# Shaping a nanobody interface on a VOC domain-containing protein

A tyrosine on one strand of the target, a VOC domain-containing protein, offers both its ring and its backbone to the CDR3 loop of the starting nanobody. Each variant of this binder is compared with the reference, the best design up to that point. All structures and effects on binding are computed estimates, untested by experiment.

Target sequence: MIAYVTVGANDIARAERFYSAFLPALGYVLERYHGDLSYILPRQAGQSFAPPDFYVKSPFDGGAAVPGNGNMTAFEASGQAQVRALHAAALAAGGADEGQPGFRDAYGPHFYVGYLRDPDGNKIALFSSNPADPGRDG

Starting nanobody: QLQLVESGGGLVQAGGSMRLSCAASRNVESYVVGWHRQAPGKQRELVAKINYTSTSYADSVKGRFTISRDNTKNTVYLQMNSLKVEDTAVYYCAAWRPAMKGSYWGQGTQVTVSS

This is the structural model for those sequences.
């Protein structure tokens, strides 16, 4: 089980504006932790473990934060409408578009995803596979 | 800010038992919570910690001390059994997130074990 994931930020206030544009709508609670950010998704009743924490921090070595090629963190939304709304909110909050919300031929017919870069270039996905929404083929 | 307040310390005879409490100002389920102690003239040492479902103990207290928590009360406990004079120290509660710099500390509670 993944306990936590970290992404590096070169400007914590800028990163806060970006991540706080969508993570609270997904149920994350922000804790400002000694100058860095902790986004926590509380454990729901019946779960043995809390979902992984998401940390946004200055690099430990004091150097610049640099995104890793091929790295990505994906957050699940409640449905296709929320994917679209939160992707737009993230763009307005300083993100960059890396793939508009939609289906991808390589993935399953209910997998609906939008891609973003945060202000430091870290890749983010917002997705839904909600069976109550229409699939790619109807 | 997370606030931690220890209680339950005092004087106890060797061989006796004592339970310390660490009351948090909010839910600490997602934190690592640890009990540290500092004897006079010694460095502070971690004696017990709880992380998710995992507990760990310093060798000097293993089998005698038990850390536990009650998330409905935002409280972490240290049950100390078979106490020795060497357990005499100020006991501190601390809470931290893994891989994040910094910790939150309580003010400490004195435990004195008399022979």

## 1. R26N/Y104V

Binder Arg26 in CDR1 forms a salt bridge with target Glu31, while Tyr104 in CDR3 rests against target Tyr33 and His34. Variant R26N/Y104V shows a predicted loss in affinity and is set aside. It cannot be placed reliably on the target, but removing a charge and an aromatic ring plausibly weakens both contacts.

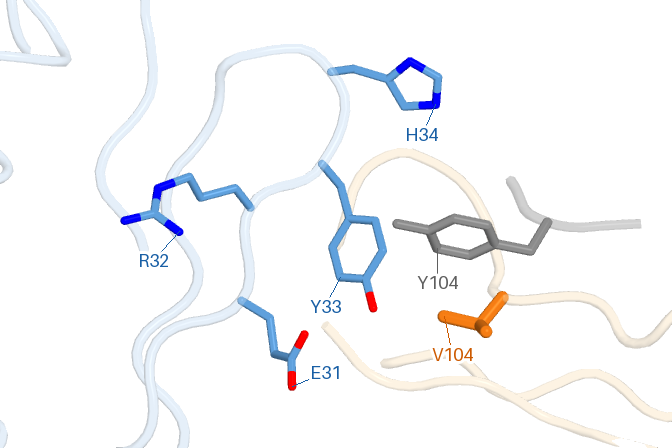
Y104V near target Glu31, Tyr33 and His34, with the old side chain gray, the new one orange and target residues blue. These views use one predicted model apiece and draw its polar contacts as dashes; the description keeps to bonds found in a majority of the models.

## 2. Y52R/R97K

Binder Tyr52 in CDR2 has no stable contact. Arg97 in CDR3 pairs with target Glu31 and Asp53 and lies against Tyr33, Ile40 and Tyr55. Compared with the reference, the binder carrying Y52R/R97K gains predicted affinity and becomes the new reference.

Arg52 now pairs with target Asp53 and hydrogen-bonds to the Ala3 backbone. Lys97 keeps the bridge to target Glu31 and adds a hydrogen bond to Ser38. Giving each acid its own cation may help, although neither mutation is isolated.

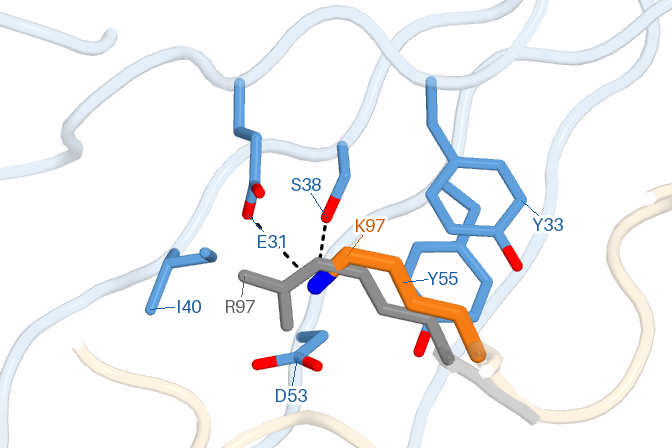
R97K among target Glu31, Tyr33, Ser38 and Asp53.

## 3. E29M/G102A

Binder Glu29 in CDR1 pairs with target Arg43, and Gly102 in CDR3 makes a backbone hydrogen bond to target Tyr33. E29M/G102A is predicted to be strongly destabilizing for binding and is dropped. No dependable complex emerges. Methionine cannot form the salt bridge, and alanine's methyl group may crowd the backbone contact.

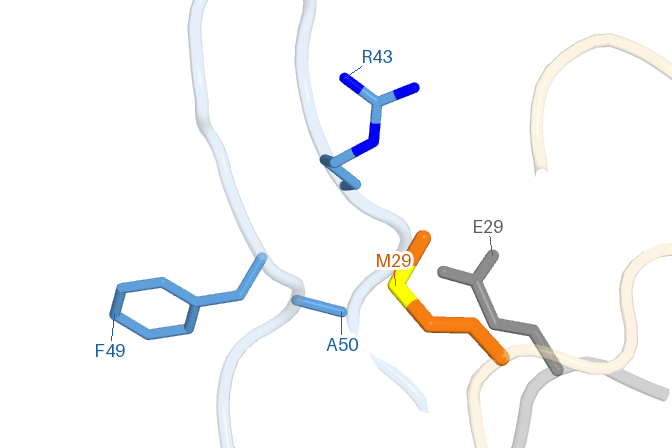
E29M beside target Arg43, Phe49 and Ala50.

## 4. N51Y/T53G/A99P

In the binder's CDR2, Asn51 lacks a steady partner and Thr53 touches target Phe49. Ala99 in CDR3 meets target Tyr4 and makes a backbone hydrogen bond to Lys57. The computed outcome of N51Y/T53G/A99P is a gain in binding, and all three mutations are carried forward.

Pro99 gives up that hydrogen bond but spreads across target Tyr4, Thr6 and Tyr55, while Tyr51 and Gly53 only graze the target. Binder Arg52 exchanges its bridge to target Asp53 for a bond to the Ala50 backbone. Either broader packing or a resettled CDR2 could account for the gain.

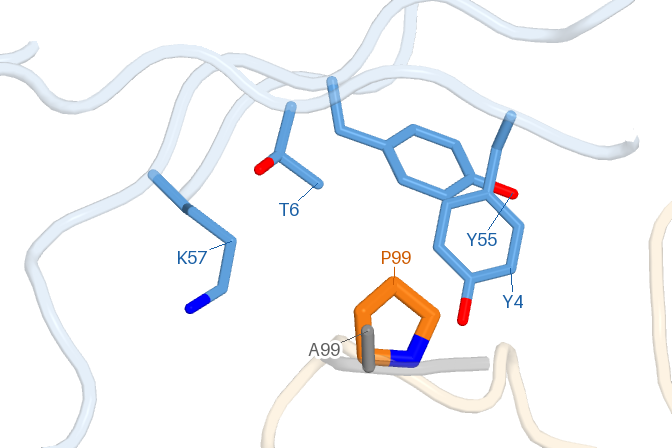
A99P with target Tyr4, Thr6, Tyr55 and Lys57.

## 5. E29Y/W96L/M100W

Binder Glu29 pairs with target Arg43. In CDR3, Trp96 brushes target Tyr33, and Met100 sits among target Tyr33, Asp36, Tyr55 and Lys57. The prediction for E29Y/W96L/M100W is much poorer binding, so the reference stands. The binding mode is unresolved, but the lost charge and an oversized indole at position 100 are plausible causes.

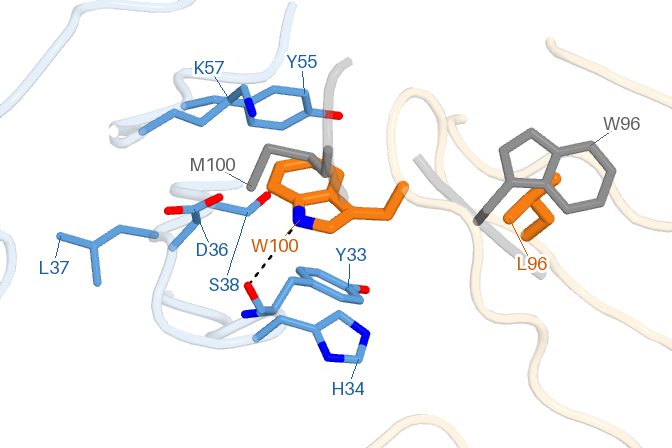
M100W and W96L near target Tyr33, Asp36, Tyr55 and Lys57.

## 6. S30E/Y104E

Binder Ser30 in CDR1 lies just within reach of target Ile40, Asp53 and Tyr55, and binder Tyr104 covers target Tyr33 and His34. Calculations indicate that S30E/Y104E strongly disfavors complex formation, and it is not retained.

Glu30 presses a negative charge against target Asp53. Glu104 hydrogen-bonds to target His34 but lacks the former ring packing. Repulsion and lost packing probably both contribute.

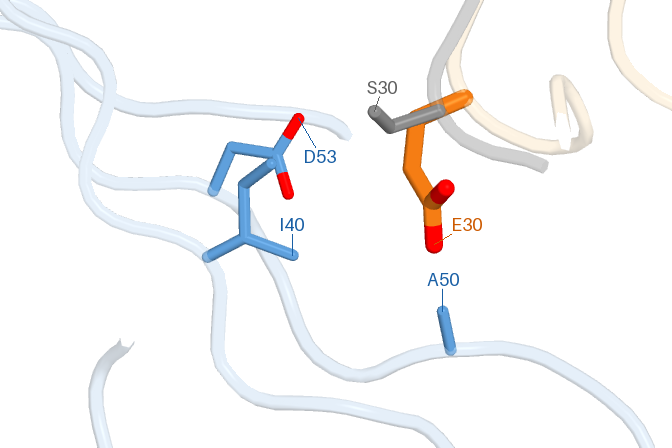
S30E beside target Ile40, Ala50 and Asp53.

## 7. K97R/P99A

In the current reference, binder Lys97 reaches target Glu31, Asp53 and Ser38, while Pro99 contacts target Tyr4, Thr6 and Tyr55. Variant K97R/P99A shows essentially no change in modeled affinity, and the reference is kept.

Arg97 preserves the salt bridges, and Ala99 trades some packing for the backbone bond to target Lys57. Both exchanges may be mild, or their effects may cancel.

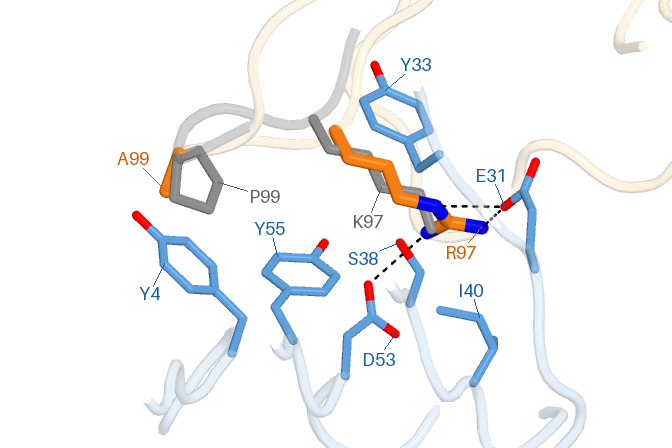
K97R and P99A with target Tyr4, Glu31, Tyr33, Asp53 and Tyr55.

## 8. Y51L/K97S

Binder Tyr51 skims target Ala3 and Tyr4, whereas Lys97 lies along target Tyr33 and Tyr55 and pairs with the nearby acids. Relative to the reference, Y51L/K97S shows a large predicted loss of affinity and is discarded. No trustworthy pose is obtained. Serine, short and neutral, probably cannot replace lysine, though Y51L may contribute.

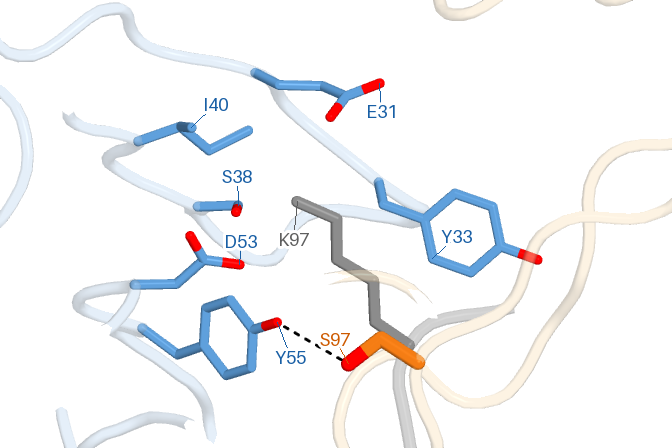
K97S among target Glu31, Tyr33, Asp53 and Tyr55.

## 9. S30M/Y104H

Binder Ser30 lightly touches the target around Ile40, and Tyr104 leans on target Tyr33 and His34. S30M/Y104H is computed to be highly destabilizing for binding, leaving the reference unchanged. Its placement is uncertain. Methionine may be too large for the space, and histidine may pack less well than tyrosine.

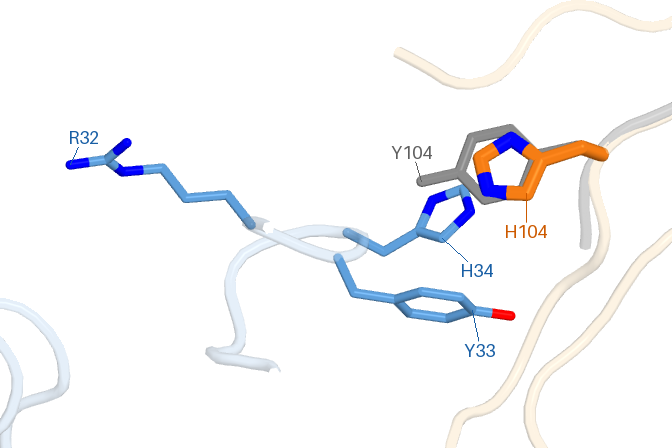
Y104H, laid onto the earlier design's pose, near target Arg32, Tyr33 and His34.

## 10. E29W/K97S/M100E

Binder Glu29 pairs with target Arg43, Lys97 with target Glu31 and Asp53, and Met100 nestles by target Tyr33 and Asp36. The expected outcome of E29W/K97S/M100E is a severe loss of binding, and it is rejected. No reliable structure shows why, but the mutations remove salt-bridging groups and could bring an acid close to target Asp36.

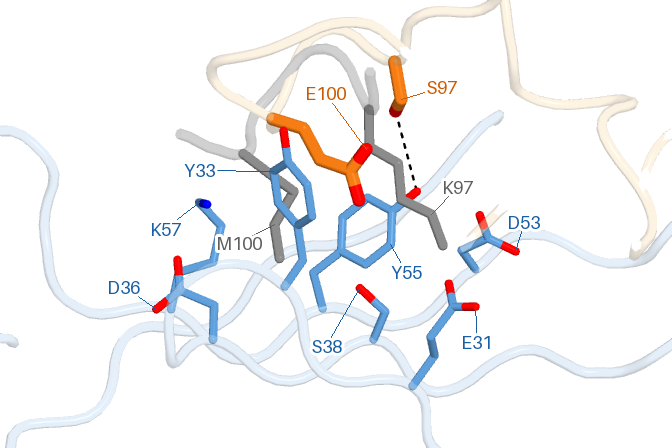
K97S and M100E with target Glu31, Tyr33, Asp36 and Asp53.

## 11. P99A/M100L

Binder Pro99 rests on target Tyr4, Thr6 and Tyr55, and Met100 on target Tyr33, Asp36, Tyr55 and Lys57. The prediction for P99A/M100L is improved binding, making this the new reference.

Ala99 regains the backbone bond to target Lys57 while still touching Tyr4 and Tyr55. Leu100 keeps methionine's partners, and binder Lys101 now meets target Phe60. The less flexible leucine may seat the loop better, but the gain belongs to the pair.

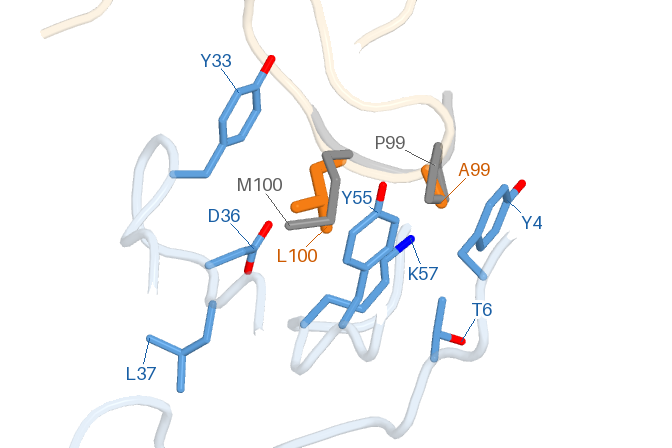
M100L and P99A against target Tyr4, Tyr33, Asp36, Tyr55 and Lys57.

## 12. A95Y/P98M/G102T

Within the binder's CDR3, Ala95 grazes target Tyr33, Pro98 lies on target Tyr4 and Tyr55, and Gly102 makes its backbone bond to target Tyr33. Calculations indicate that A95Y/P98M/G102T greatly disfavors association, so it is dropped. The complex is poorly defined. Larger side chains, together with the loss of proline and glycine, may distort the loop.

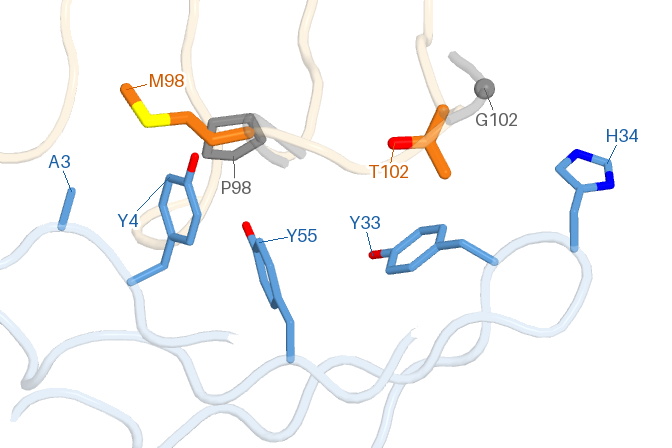
P98M and G102T near target Tyr4, Tyr33, His34 and Tyr55.

## 13. Y51D/K97I

Binder Tyr51 now rests on target Ala3, and Lys97 bonds to target Glu31 and Ser38. Variant Y51D/K97I shows a steep fall in predicted affinity and is not kept.

Ile97 retains its backbone bond and packing at target Tyr33 but loses the Glu31 and Ser38 interactions. Asp51 finds no steady partner. Nonpolar bulk alone seems insufficient at position 97, although losing Tyr51 may also matter.

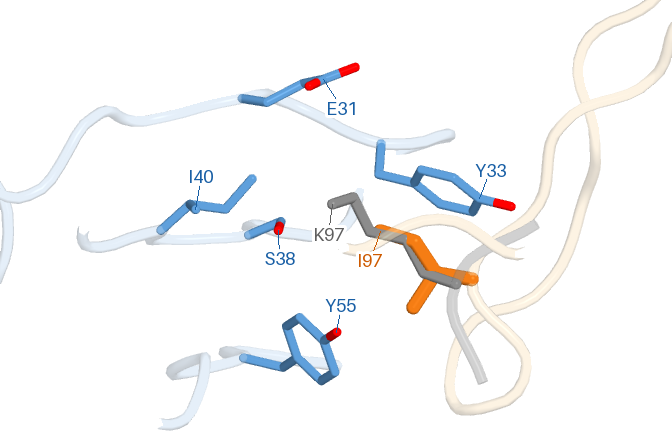
K97I among target Glu31, Tyr33, Ser38 and Tyr55.

## 14. E29A/K97R

Binder Glu29 and Lys97 pair with target Arg43 and Glu31, respectively. Compared with the reference, the binder carrying E29A/K97R has far lower computed affinity and is set aside.

Arg97 bridges target Glu31 and Asp53, whereas Ala29 loses touch with the target. Because K97R is tolerated alongside P99A in variant 7, the broken bridge to target Arg43 is the likelier cause.

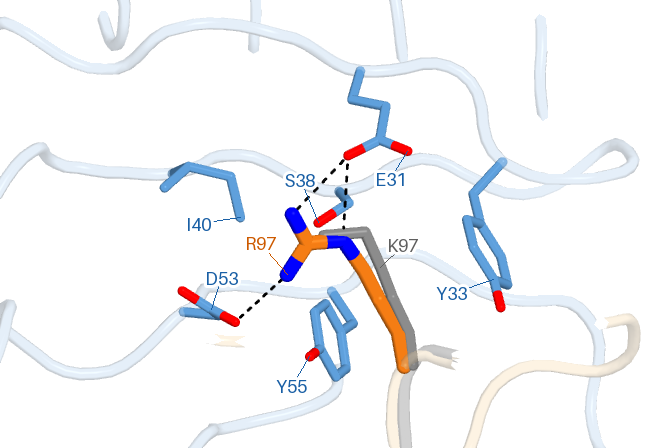
K97R among target Glu31, Tyr33, Ser38 and Asp53.

## 15. G53D/K101F

Binder Gly53 scarcely reaches target Phe49, and Lys101 in CDR3 lies against target Phe60. G53D/K101F is predicted to be destabilizing for binding, and the reference stands.

The new aspartate pairs with target Arg43, but Phe101 leaves target Phe60 for glancing contacts elsewhere. Binder Arg52 gains polar bonds while losing its packing on target Phe49. These mixed changes do not clearly explain the loss.

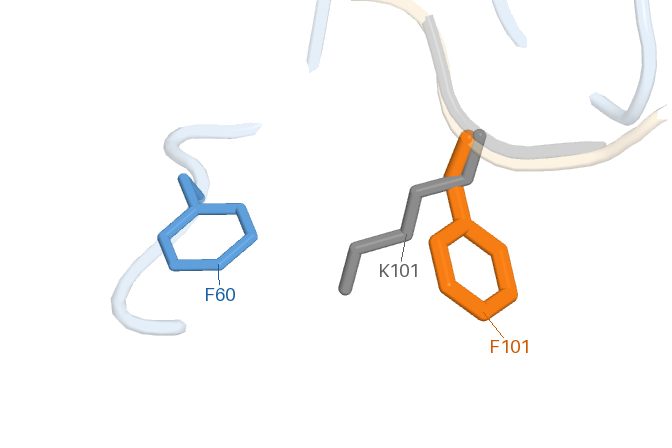
K101F with target Phe60.

## What the predictions favor

The best design is variant 11, which differs from the start by N51Y/Y52R/T53G/R97K/M100L. Its interface is modeled with confidence, and its predicted binding is far better than that of the starting nanobody.

Final sequence: QLQLVESGGGLVQAGGSMRLSCAASRNVESYVVGWHRQAPGKQRELVAKIYRGSTSYADSVKGRFTISRDNTKNTVYLQMNSLKVEDTAVYYCAAWKPALKGSYWGQGTQVTVSS

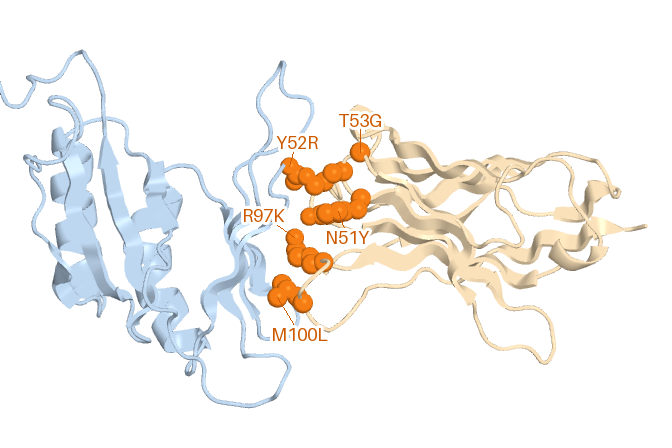
The final complex, with the target pale blue, the binder pale orange and side chains that differ from the start as orange spheres.

The predictions favor a CDR3 fitted against target Tyr4, Tyr33 and Tyr55, although mutations made in groups leave each position's role an inference. Binder position 97 suits a long cation, lysine or arginine, that lies along the rings and reaches target Glu31. Pro98, alanine or proline at 99, a medium nonpolar residue such as leucine at 100, and Tyr104 supply packing. Gly102 makes a backbone bond to target Tyr33, and Lys101 touches target Phe60.

Around this core, the favored binder matches charges, with Arg26 facing target Glu31 and Glu29 facing target Arg43, while Tyr51 and Arg52 cover target Ala3. The predictions argue against removing the charge at binder positions 26, 29 or 97, placing acids near target Asp36 or Asp53, enlarging positions 30, 100 or 102, and replacing Tyr104.